Q: The target is a CZB domain-containing protein from Acidithiobacillus: MRTSTEGFSSLFQQILTQLDRLRFDIDASIDAFAQGEIPPEILLTIAKADDVRWVSQVLEAVAGNDLRFQSDEWADHCACRLGKWMDGPGQEKFGKLPEFVALAEVHPEVHQTGKAVIAAFHSGDSSAVSAGVERLRQLSVLVQEKLDALRGSILSTERVEDSDPVLLTKA

The starting binder is a nanobody, numbered sequentially: QVQLQESGGGLVQPGGSLRLSCAASGTISDIDFLGWYRQAPGKERELVASIFSDGFTSYAESVEGRFTISRDNVKNTLYLQMNSLKPEDTAMYYCRDIVSNSWGQGTQVTVSS

A: All structures here, and all gains, losses and ties, are computed rather than measured.

Q: Before I order F52→E with S58→D, do they hurt binding?

A: Yes, predicted binding suffers badly, and no reliable pose emerges. In the binder's CDR2, F52 packs against target T113, G132 and R135, while S58 only grazes target A131. Trading a ring for a charge may remove needed packing, but the edits aren't tested separately.

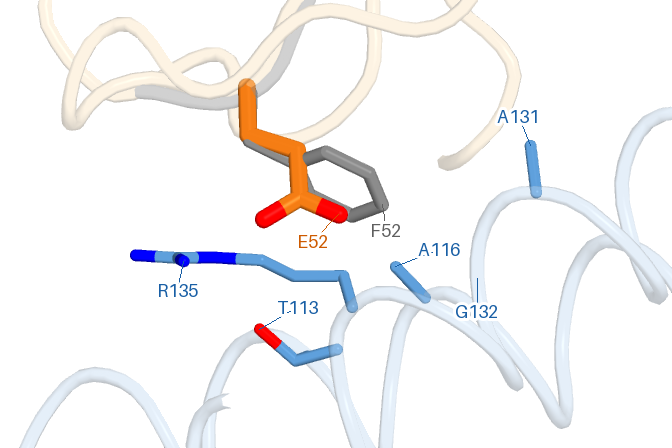
F52→E overlaid on the earlier pose near T113, G132 and R135, with the old side chain gray, the new orange and target residues blue. The close-ups each come from a single predicted structure, whose polar contacts are dashed; a bond that most other predictions lack is treated as absent in the text.

Q: Would you expect F56→T to loosen the binder's hold?

A: Yes, the modelled hold loosens sharply, leaving no dependable pose. This CDR2 ring rests against target R135 and Q138, and threonine is probably too small to cover those long side chains.

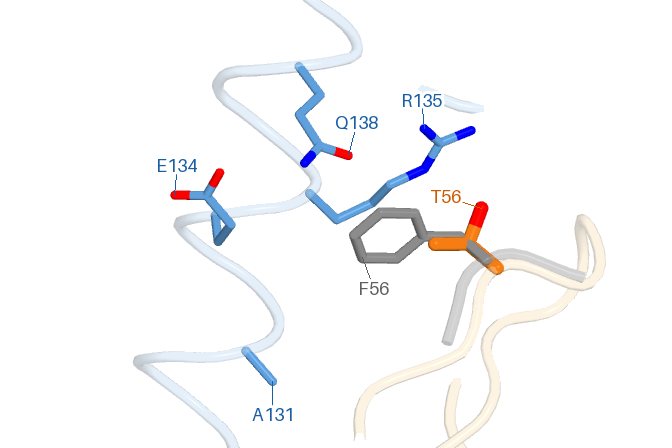
F56→T with target E134, R135 and Q138.

Q: Does N101→W improve, impair or maintain binding?

A: It likely impairs it severely, with no convincing placement on the target. N101, in CDR3, has no stable target contact, so lost contacts don't explain this.

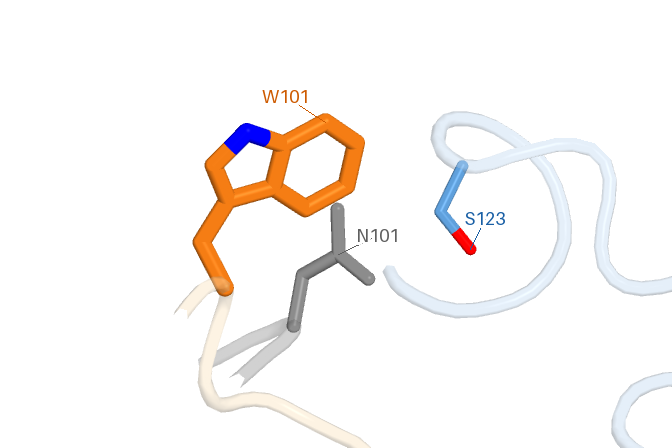
N101→W with target S123.

Q: Are S50→W, F52→K and F56→D together an improvement on the incumbent?

A: No, they are a large predicted step backward, without a trustworthy pose. Both CDR2 rings that meet target R135 become charged, and a bulky residue replaces S50, which only brushes target A131. Any of these could contribute.

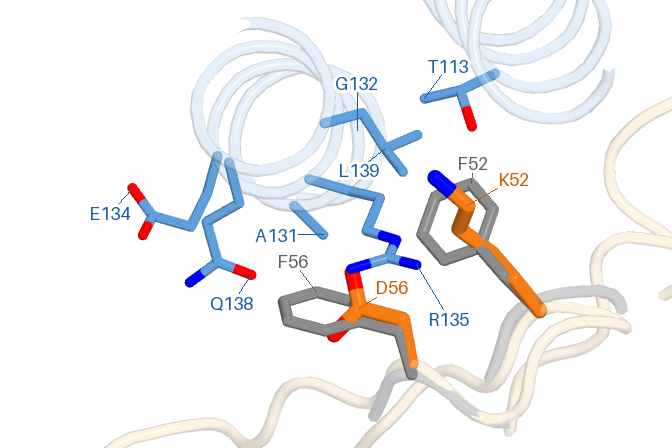
F52→K and F56→D overlaid on the earlier pose near target T113, R135 and Q138.

Q: Would ordering S50→N, F52→R and S58→E cost me binding?

A: Yes, heavily, according to the prediction, and the pose is uncertain. The serines contribute little contact, so losing F52's packing is a plausible cause. Arginine there might also repel target R135.

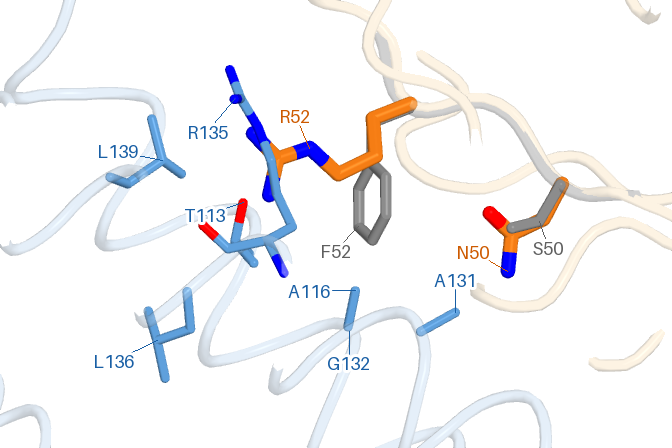
F52→R and S50→N overlaid on the earlier pose near target A131, G132 and R135.

Q: Should N101→F weaken the grip?

A: Yes, the computed grip is far weaker, with no settled pose. Both aromatics fail at this non-contacting position, perhaps by disturbing the shape of CDR3.

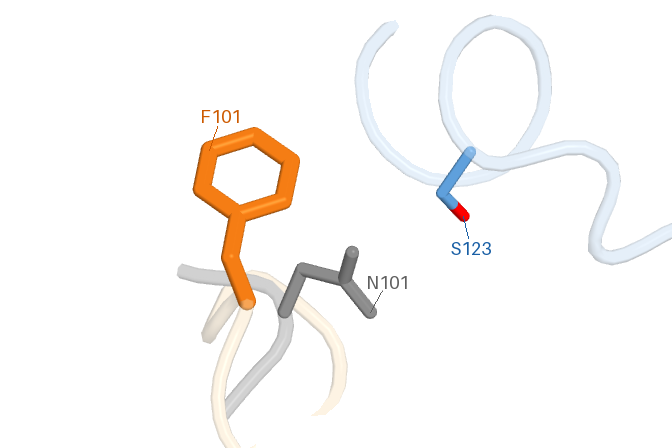
N101→F with target S123.

Q: What is your estimate for F33→I?

A: It likely impairs binding greatly, and no credible pose remains. F33, in CDR1, lies against target A116 and A128. Alanines leave a shallow surface that a broad ring may cover better than a shorter, branched side chain.

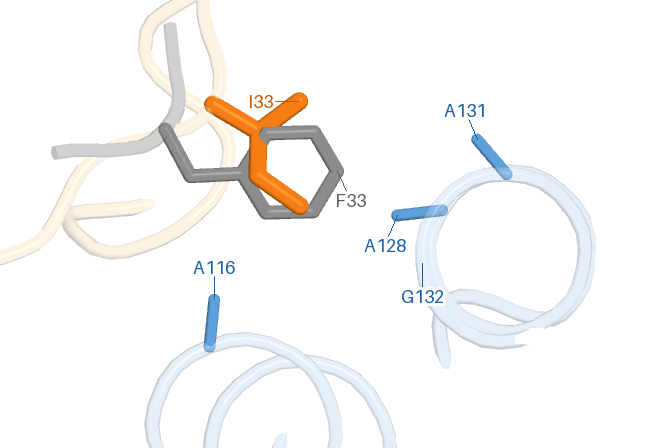
F33→I with target A116, A128, A131 and G132.

Q: Does the F52→W variant beat the incumbent?

A: No, it is predicted to be worse, though less drastically. Tryptophan keeps the contacts with target T113, G132 and R135 and adds A116. The contacts don't explain the decline; the larger ring may simply fit less comfortably.

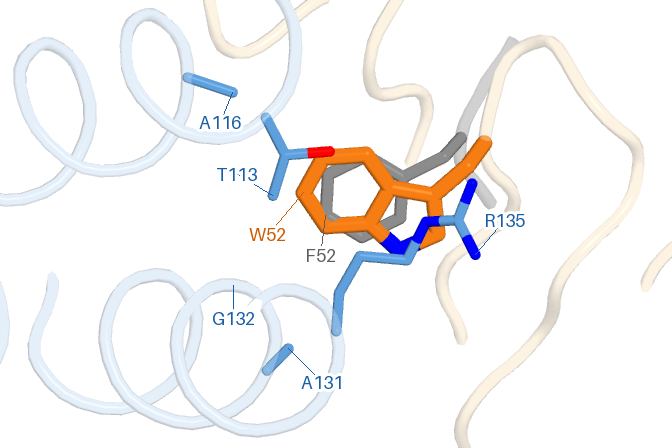
F52→W with target T113, A116, G132 and R135.

Q: If I order S53→V, D54→T and S100→T together, does binding suffer?

A: Yes, expected binding falls steeply, with no reliable pose. In CDR2, S53 hydrogen-bonds to target E109 and Q112, and D54 forms a salt bridge with target R135, despite sitting near the like-charged E109. Valine can't make those hydrogen bonds, nor threonine that bridge. S100, in CDR3, has no lasting contact. The blame can't be apportioned.

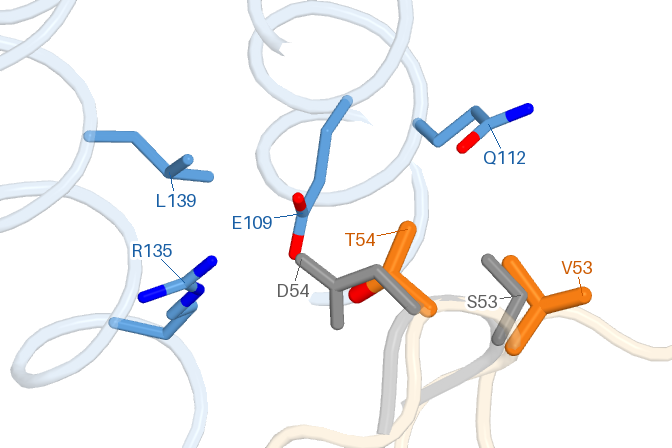
D54→T and S53→V with target E109, Q112 and R135.

Q: Would D32→Y loosen the hold?

A: No, it tightens the predicted hold, and this variant becomes the incumbent. D32, in CDR1, hardly reaches target Q112, whereas tyrosine packs against it. The longer ring probably fills space left empty by aspartate.

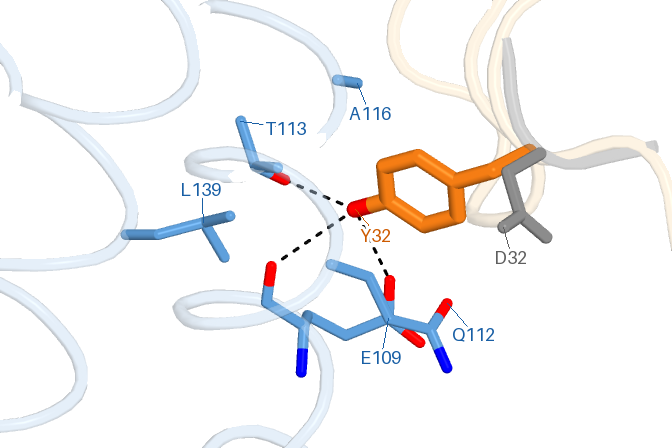
D32→Y with target E109, Q112, T113 and A116.

Q: Do Y32→F, D54→S and S58→N improve, impair or maintain binding?

A: They likely maintain it, so the incumbent stays. F32 spreads across target E109, Q112, T113 and A116. S54 gives up the salt bridge but hydrogen-bonds to target E109 and R135, and N58 packs against target A131 and hydrogen-bonds to E134. However, binder F33 loses target A116 and A128, and binder F52 loses target G132, so gains and losses may cancel.

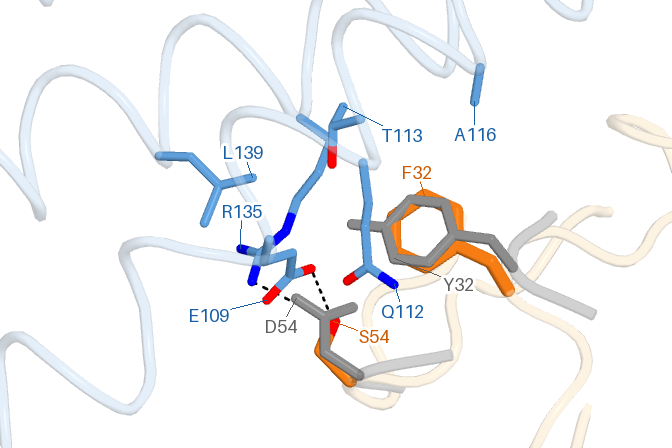
Y32→F and D54→S with target E109, Q112, T113 and R135.

Q: Is S58→Y an advance on the incumbent?

A: No, it is a large predicted setback. Serine only skims target A131 and E134; tyrosine packs against both and S130, but binder I98 loses target A120. The added bulk may shift the binder, so more local contact need not help.

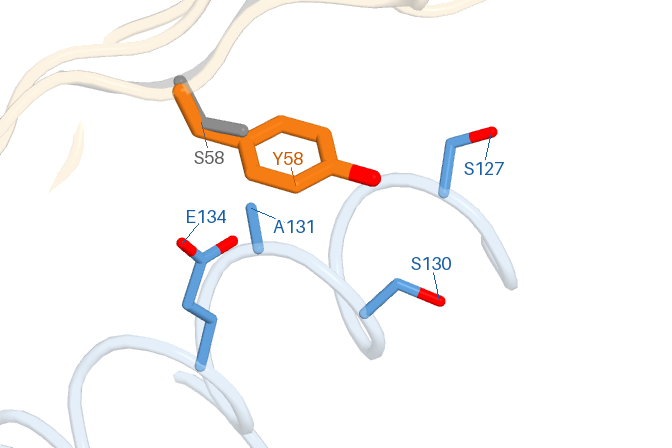
S58→Y with target S130, A131 and E134.

Q: Before I order F33→W, F56→I and R96→D, do they harm binding?

A: Yes, predicted binding declines. W33 adds target A131 and G132 to its contacts, but I56 only grazes target R135, where phenylalanine covers E134, R135 and Q138. In CDR3, D96 forfeits arginine's hydrogen bond to target S123 and salt bridge with D125. Binder F52 also loses target G132, and binder I98 loses target A120 and A128.

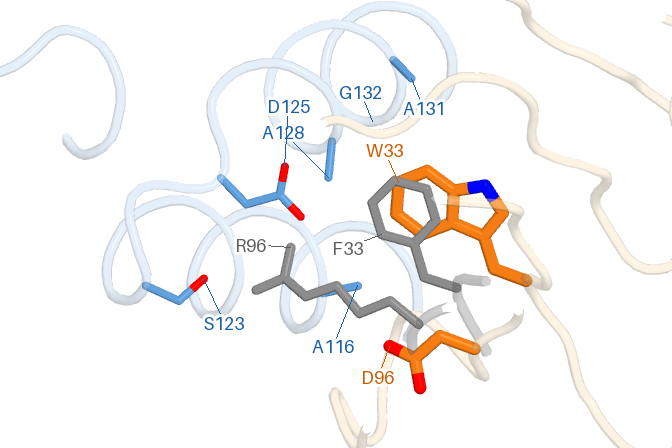
F33→W and R96→D with target S123, D125, A128 and G132.

Q: Would you expect F33→W, D54→S and F56→W to slacken the grip?

A: No, the modelled grip tightens, and all three edits join Y32 in the new incumbent. W33 spans target A116, A128, A131 and G132. S54 loses its salt bridge with target R135 but replaces a like-charge encounter with target E109 with a hydrogen bond. W56 keeps the old ring's packing and hydrogen-bonds to target Q138.

No single edit can take the credit. Binder F52 and I98 lose the same contacts as in the previous variant, which suggests that variant's trouble lies with I56 or D96.

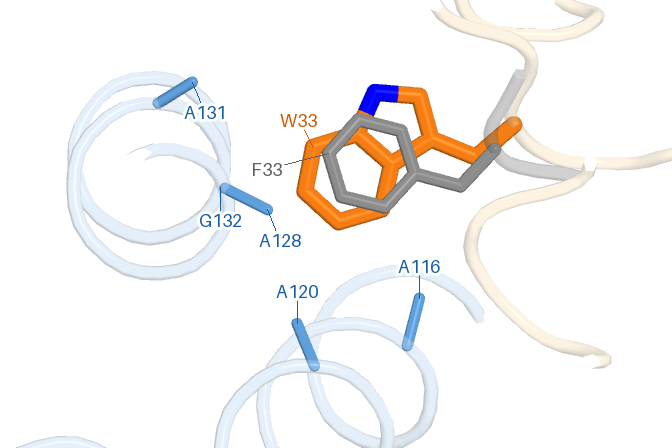
F33→W with target A116, A128, A131 and G132.

Q: How do you estimate F52→I, S54→A and S58→L?

A: They likely impair binding severely, leaving no dependable pose. The ring against target T113 and R135 goes, as does the hydroxyl bonding to target E109, and position 58 grows beside target A131. The effects can't be separated.

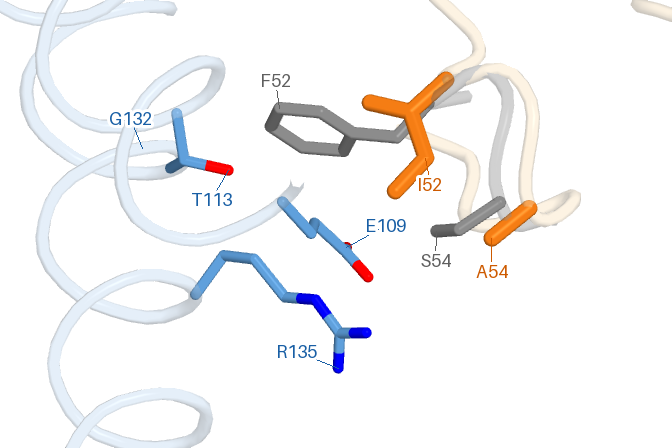
F52→I and S54→A with target E109, T113 and R135.

Q: Do Y32→H, W33→I and R96→Q improve on the incumbent?

A: No, they are predicted to be far worse, with no convincing pose. In this incumbent, Y32 packs against target Q112, T113 and A116 and hydrogen-bonds to T113 and the E109 backbone. Histidine has less reach, isoleucine lacks W33's broad face, and glutamine can't form a salt bridge with target D125. Each may matter.

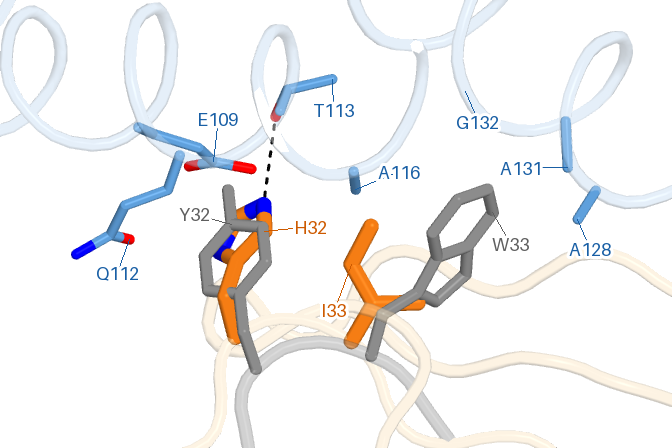
Y32→H and W33→I with target E109, T113, A116 and A128.

Q: If I order I31→L with S53→V, will binding suffer?

A: No, predicted binding improves, and both edits are kept. Neither CDR1 position 31 nor CDR2 position 53 holds a steady target contact before or after, so contacts don't explain the gain. S53 has already lost its original hydrogen bonds, which may make valine acceptable here.

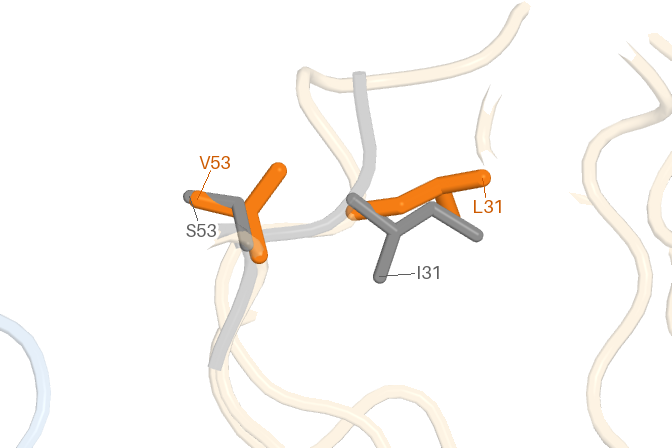
I31→L and S53→V, with no target residue close enough to draw.

Q: Which design is best overall?

A: This last variant, carrying I31→L, D32→Y, F33→W, S53→V, D54→S and F56→W. It has a confidently modelled interface and is predicted to bind far better than the start.

Its sequence is: QVQLQESGGGLVQPGGSLRLSCAASGTISDLYWLGWYRQAPGKERELVASIFVSGWTSYAESVEGRFTISRDNVKNTLYLQMNSLKPEDTAMYYCRDIVSNSWGQGTQVTVSS

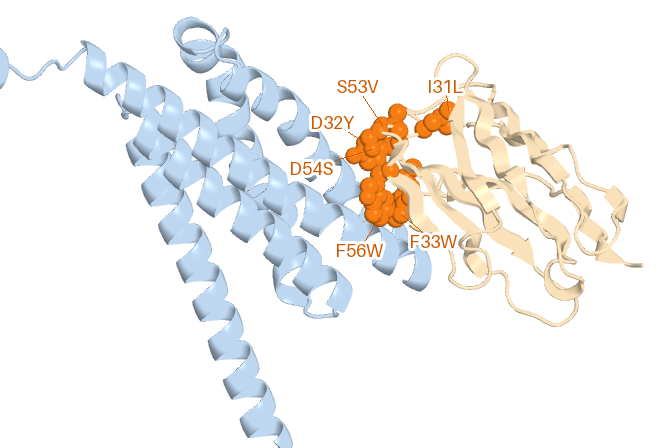
The final complex, with the target pale blue, the binder pale orange and side chains that differ from the start as orange spheres.

Q: What does this target want from a binder?

A: The predictions favor aromatic rings along its helical face: tyrosine at binder position 32 against target Q112 and T113, tryptophan at 33 over the target's alanines and G132, phenylalanine at 52 between target T113 and R135, and a large ring at 56 across target E134, R135 and Q138.

Polar partners complete the modelled interface. Binder S54 bonds to target E109, binder R96 to target S123 and D125, and framework Y37 to D125 too. Binder L47 packs against target S127 and A128, and binder V99 against target A116, though these two and Y37 are never varied.

The predictions argue against replacing F52, shrinking the rings at 33 or 56, and placing tyrosine at 58 or aromatics at 101. They also lean toward keeping the positive charge at 96, although it is only ever changed alongside other edits.